Variants of a minibinder against a Bacillales tyrosine-type recombinase/integrase

The target was a tyrosine-type recombinase/integrase from Bacillales: MSEEFIDEQSNPMRRIKNLKEEKTVIVTFNDDEVSRIINDLKEETYSNVRDKLILIMLFDTGIRVSELCNIKNDDIVRRHILIHGKGSKQRLVYISNIMRKYMRKYEVLKQERFKKRLQDEIEDYYFLDQSAVRLSRSRINKILKEHCRNAGIRKEVRCSPHDCRHYFAQKQLRNGIDIYSLSRLMGHFDTQVTSKYLRGLEQEDILQIGRLHSPLNGVKIKQVQWRGQND

The starting minibinder was: MIPFDEKKEEYKNDPEIRKQLPPEIDENGEVFFNGEAFWAFVDSLENKPSNENLLADMLIVDYIEDELSEEREREQ

The predicted pose of the binder on its target:
Amino acid sequence: MSEEFIDEQSNPMRRIKNLKEEKTVIVTFNDDEVSRIINDLKEETYSNVRDKLILIMLFDTGIRVSELCNIKNDDIVRRHILIHGKGSKQRLVYISNIMRKYMRKYEVLKQERFKKRLQDEIEDYYFLDQSAVRLSRSRINKILKEHCRNAGIRKEVRCSPHDCRHYFAQKQLRNGIDIYSLSRLMGHFDTQVTSKYLRGLEQEDILQIGRLHSPLNGVKIKQVQWRGQND
Amino acid sequence: MIPFDEKKEEYKNDPEIRKQLPPEIDENGEVFFNGEAFWAFVDSLENKPSNENLLADMLIVDYIEDELSEEREREQ
């Protein structure tokens, strides 16, 4: 049986090399657009404050929309949120000062809205609709698209939760986070991964990076005093 | 320069990339790509990608995960 030669032009590794050599254009929100989206939300009702917090969280933590929908009340511990990612992976994300302010406001409104319900009538998720049921990904997609439309966002931006995650990632990379720490914040590594790129990283070091480099630092967010109105 | 959406479609539809980075299903029925497999795929590239291109690849994988999960849900 004769051995076949693989010429350079048919080599599968050459196709992989060619894909890598092209620079990819990522189009996402800029800081002014993020400010306009968030400031389009009112703070008059339970749903207004919930939705504003949801958008702040997507921009400020870069978590997947599915992960946001699945946050449980017990996942919130002091200044961190435990995120349960795909493939049974976990990570901690930091709660910035602006996110903490809206979380406190939301929690007061949530307690007031559902105070007459029995505990077993309230689903055990942090973000609830007006009927105490977990929010869907599609509901959050619609919220984001509505406020992007109102804010006059550039047409080349898709205005999906992926664009919030893209904004987070680009902003953090420009703020000096290394690419491997960023990939942990975004949930791309298993906690048991032992690759040479993750050896020596401590969970504490990654949390400190998130604390120091909140994407919303320097983005103007108008805060309105809220007086406890129901939807 | 290549637009994000064009590169995403190349990754999604390239059978050689699918062999190196096969989709997995978690206990909740969600499609994901294994992180070790992703970085092994990146490490197989002849030249080190820029940090911006690595970021784009990570975001492309996320997007494909969601598209495949939605396709799987509709087939139920």

All structures and binding outcomes here were computed predictions, with no measured affinities behind them.

The first variant carried the binder edit D62->H, and its predicted effect was strongly negative. From helix 4, the aspartate had formed salt bridges with target R64 and R165 and a hydrogen bond with target H188. With histidine, the binder could not be placed reliably. A larger, mostly neutral ring was probably a poor substitute for a carboxylate held by two arginines.

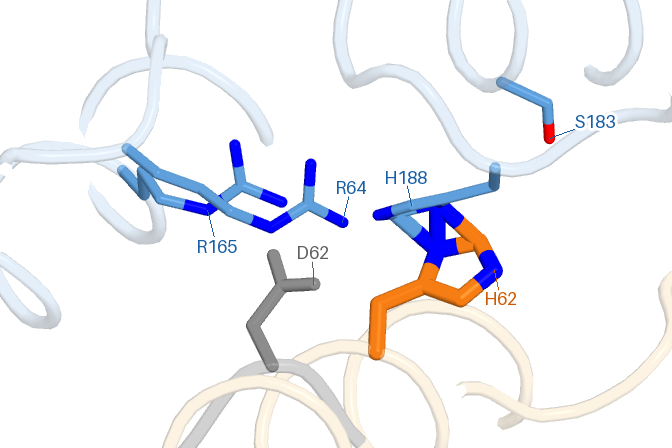
The D62->H edit, with the old side chain in gray, the new one in orange, and target R64, R165, S183 and H188 in blue. Each close-up shows one of several predicted models, with close polar atoms joined by dashes; some don't hold up in repeat predictions, and the text doesn't count them.

V61->L, one position earlier in that helix, was predicted to be advantageous, and this variant became the parent sequence. Neither side chain touched the target consistently, so local contacts did not explain the gain. Elsewhere, binder K7 and Y11 came against target K20, while binder M58 left target I179.

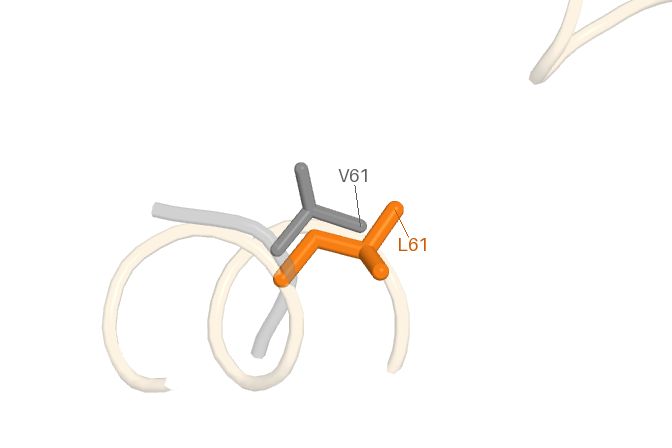
The V61->L edit, with no target residue near enough to draw.

In helix 3, G35->V was predicted to be tolerated, but brought no advantage and was not kept. Glycine had only grazed target H188 and F189, whereas valine rested against H188. There seemed to be room for a small side chain, though little reward for filling it.

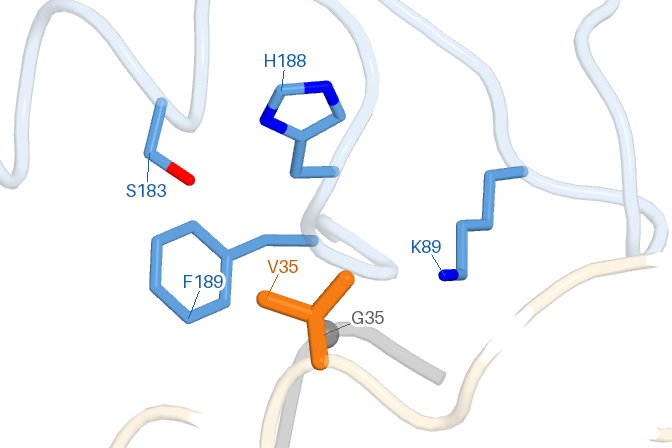
The G35->V edit beside target K89, S183, H188 and F189.

F32->D, in strand 2, was predicted to be severely damaging. The phenyl ring had lain against target K86 and G87, and the variant had no dependable bound arrangement. Replacing a broad nonpolar surface with a short charged group may have disrupted that contact, the binder's own fold, or both.

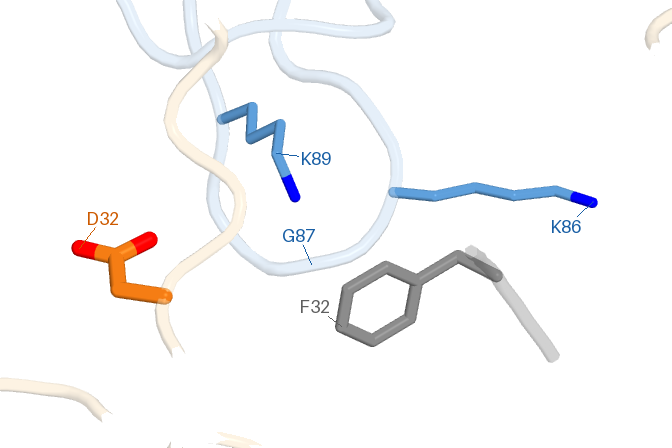
The F32->D variant overlaid on the parent's pose, with target K86, G87 and K89.

The predicted effect of N53->E in helix 4 was neutral, leaving the parent sequence unchanged. Asparagine had brushed the target loop from K20 to T24, and glutamate kept only a glancing contact with K23. The added charge found no steady salt bridge, despite the nearby lysines.

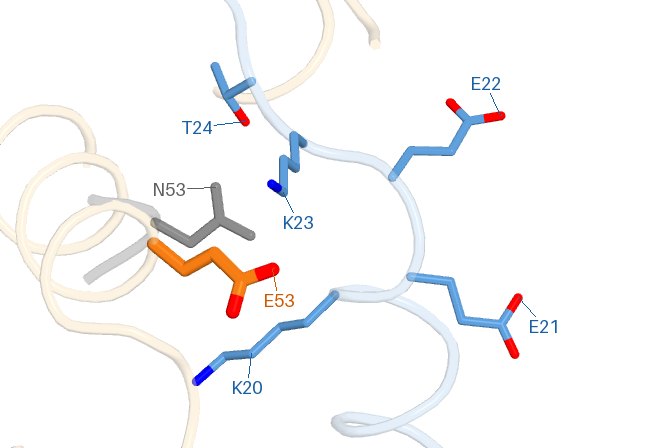
The N53->E edit alongside target residues K20 through T24.

For M58->N, also in helix 4, the predicted effect was strongly negative. Methionine had fitted against target S183 and H188, and with asparagine no trustworthy complex emerged. A short polar amide probably could not fill the space occupied by the long, flexible, hydrophobic side chain.

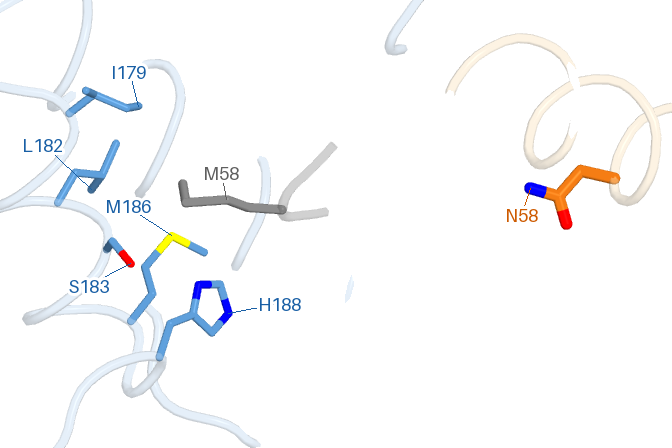
The M58->N variant overlaid on the parent's pose, with target I179, L182, S183, M186 and H188.

A turn away, L55->M was predicted to be tolerated, and the parent sequence stood. Methionine preserved leucine's contacts with A169, Q170 and L173 on a target helix and also reached target L182. Either hydrophobic residue appeared to cover this patch adequately.

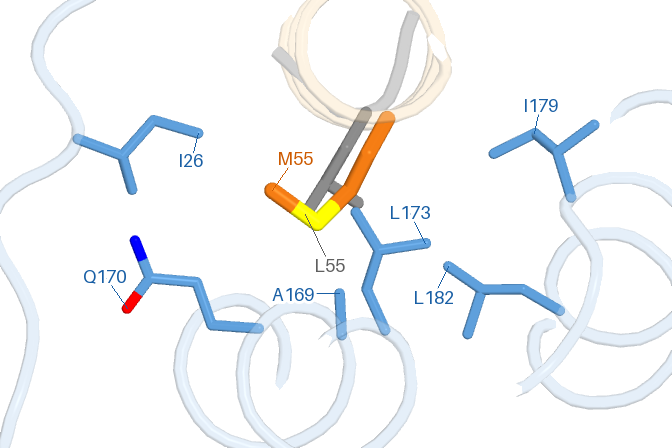
The L55->M edit among target I26, A169, Q170, L173, I179 and L182.

D57->Y, in the same helix, had a neutral predicted effect and was not carried forward. Neither aspartate nor tyrosine held a lasting contact with the target. Binder M58 regained target I179, while binder K7 and Y11 lost target K20, with no evident net consequence.

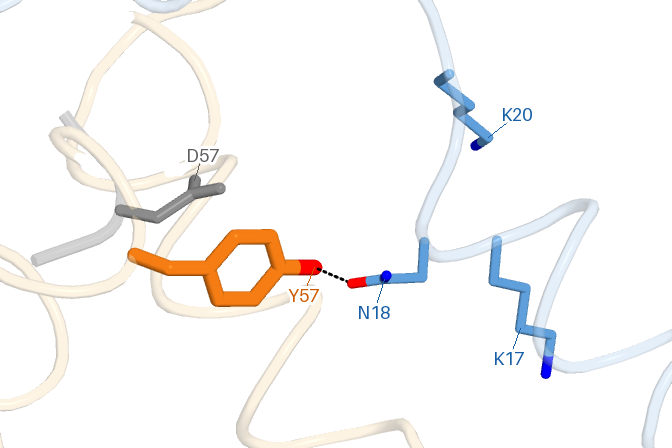
The D57->Y edit near target K17, N18 and K20.

D57->W was predicted to be tolerated too, again leaving the parent sequence in place. Unlike aspartate, the large indole reached target L19, but binder helix 1 gave up contacts with target K20 and T24. Together, the two aromatic variants suggested that little depended on the side chain at position 57.

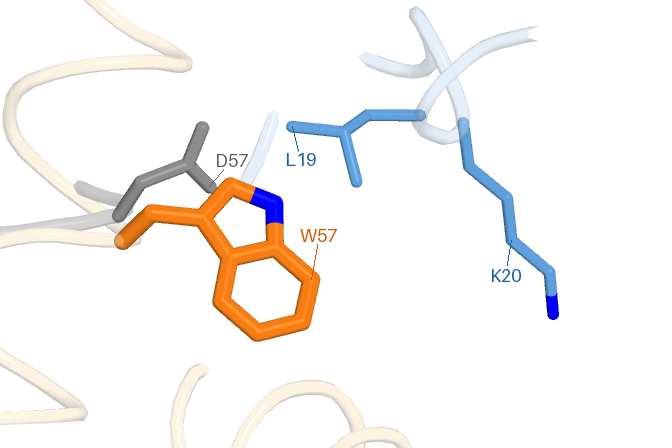
The D57->W edit with target L19 and K20.

Back at position 58, M58->E was predicted to be highly damaging. Where methionine had nestled against target S183 and H188, glutamate left the binder's placement uncertain. Since glutamate is closer to methionine in length than asparagine is, the shared problem was probably polarity in a site bordered by target I179, L182 and M186.

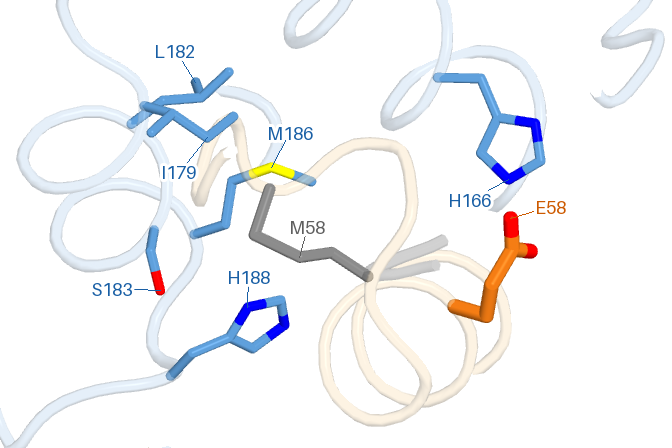
The M58->E variant overlaid on the parent's pose, with target H166, I179, L182, S183, M186 and H188.

Farther along helix 4, E65->W had a positive predicted effect and joined L61 in the parent sequence. Glutamate had formed salt bridges with target R64 and K86, yet tryptophan only skimmed K86, so its own contacts did not account for the improvement. Binder F4, D26 and F32 gained packing against target I26, G87 and K89, respectively, while some other contacts disappeared. The benefit may have come from this wider resettling.

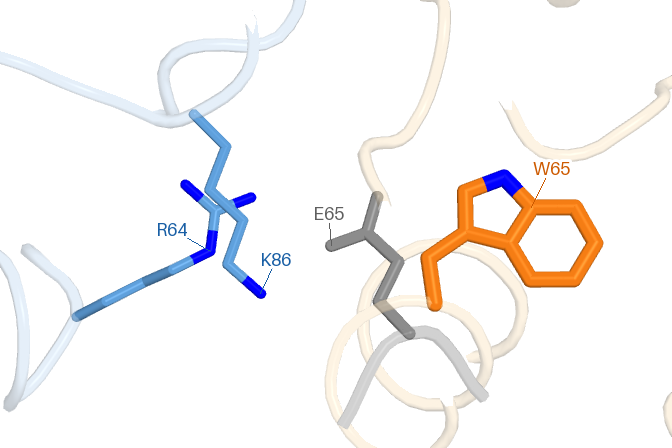
The E65->W edit next to target R64 and K86.

Y63->G was predicted to be damaging relative to that new parent sequence. The tyrosine had extended from helix 4 across target R158, H162 and H166, whereas glycine retained only a faint contact with H162. Loss of the ring's packing was a likely cause, and glycine may also have loosened the helix. The binder's N-terminus shifted as well, losing contacts with target E22 and K23 and gaining target V27.

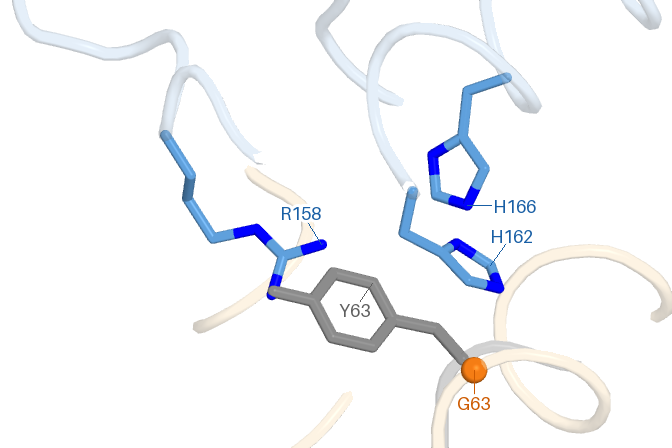
The Y63->G edit facing target R158, H162 and H166.

In helix 1, the predicted effect of K7->L was negative. Lysine had both leaned on target T24 and hydrogen-bonded to it, while leucine made just a marginal contact with target L19. Binder M1 and I2 again lost contacts with target E22 and K23, suggesting that the lysine helped align the N-terminus along this target loop.

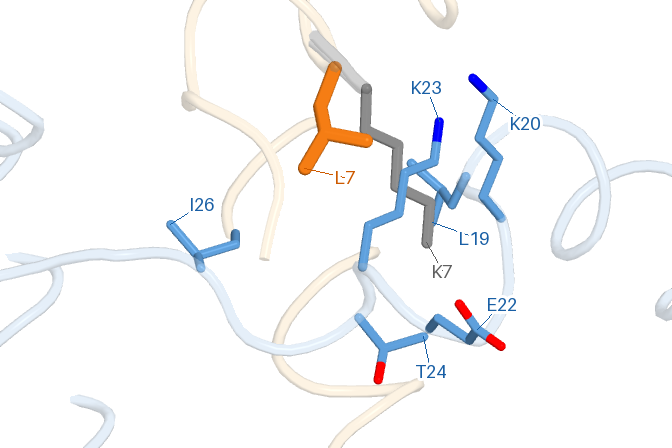
The K7->L edit with target L19, K20, E22, K23, T24 and I26.

K7->F was also predicted to be damaging, so lysine stayed. The ring did lie against target T24 and I26, but it could not supply the hydrogen bond, and the same N-terminal contacts were lost. Both replacements pointed to a polar interaction for which hydrophobic bulk did not compensate.

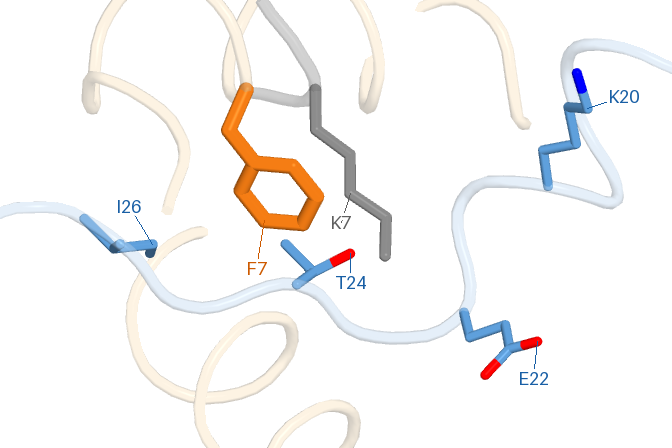
The K7->F edit with target K20, E22, T24 and I26.

D26->T, in strand 1, was predicted to be advantageous and was kept. Aspartate had touched target G87 and hydrogen-bonded to its backbone, whereas threonine had no persistent target partner. Binder E27 lost its hydrogen bond to target S88, and binder F32 left target K86 and G87. Meanwhile, binder I2 and Q20 gained hydrogen bonds to target E22 and I16, respectively. Threonine's preference for strands, or a better seating of the binder overall, might have helped, but the contacts did not establish the cause.

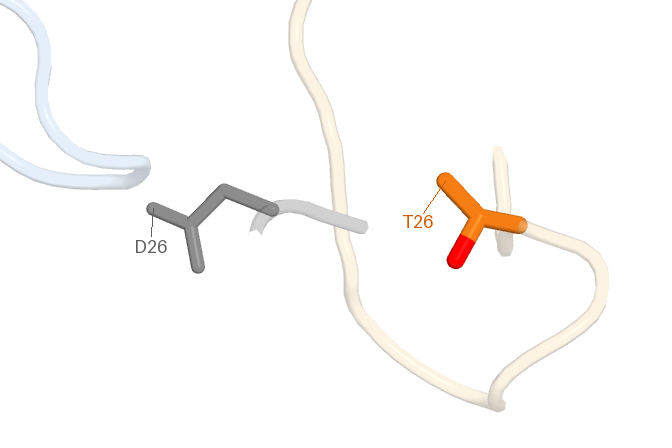
The D26->T edit, with the earlier binder overlaid on the variant's pose and no target residue near enough to draw.

The best design overall combined V61->L, E65->W and D26->T. Their joint predicted effect relative to the start was strongly positive, and the interface was modelled with confidence. Its sequence was: MIPFDEKKEEYKNDPEIRKQLPPEITENGEVFFNGEAFWAFVDSLENKPSNENLLADMLILDYIWDELSEEREREQ

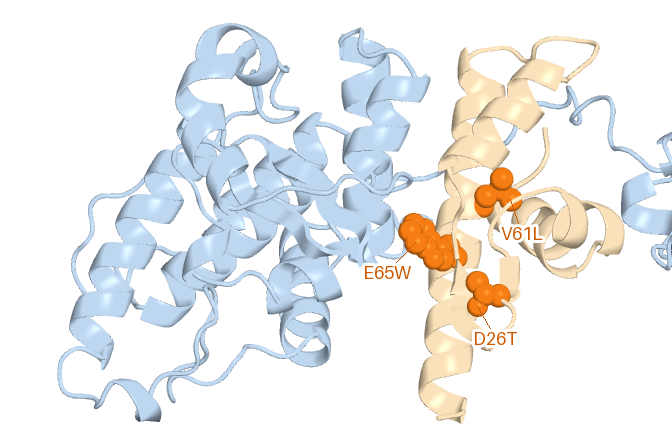
The whole final complex, with the target in pale blue, the binder in pale orange, and the side chains changed by V61->L, E65->W and D26->T as orange spheres.

Taken together, the predictions favored a binder whose helix 4 matched both the basic and the hydrophobic parts of the target site. Binder position 62 called for a carboxylate to meet target R64, R165 and H188. Position 58 suited a long nonpolar side chain against target I179, L182, S183 and H188, and position 63 an aromatic ring over target H162 and H166. Position 55 accepted leucine or methionine. Outside that helix, the models favored lysine at binder position 7, hydrogen-bonded to target T24, beside an N-terminus paired with the backbone of target K23 and V25.

Around this core, the preferred binder residues were L61, T26 and W65. The first two had no steady target contacts, while W65 lay against target R64, K86, K89, G187 and H188 in the final model. The predictions argued against polar residues at binder position 58, histidine at 62, glycine at 63 and hydrophobic replacements at 7. They also disfavored aspartate at 32, although F32 no longer held a steady target contact in the final complex. Extra bulk at binder positions 35 and 57, or a negative charge at 53, was tolerated but offered no expected gain in binding.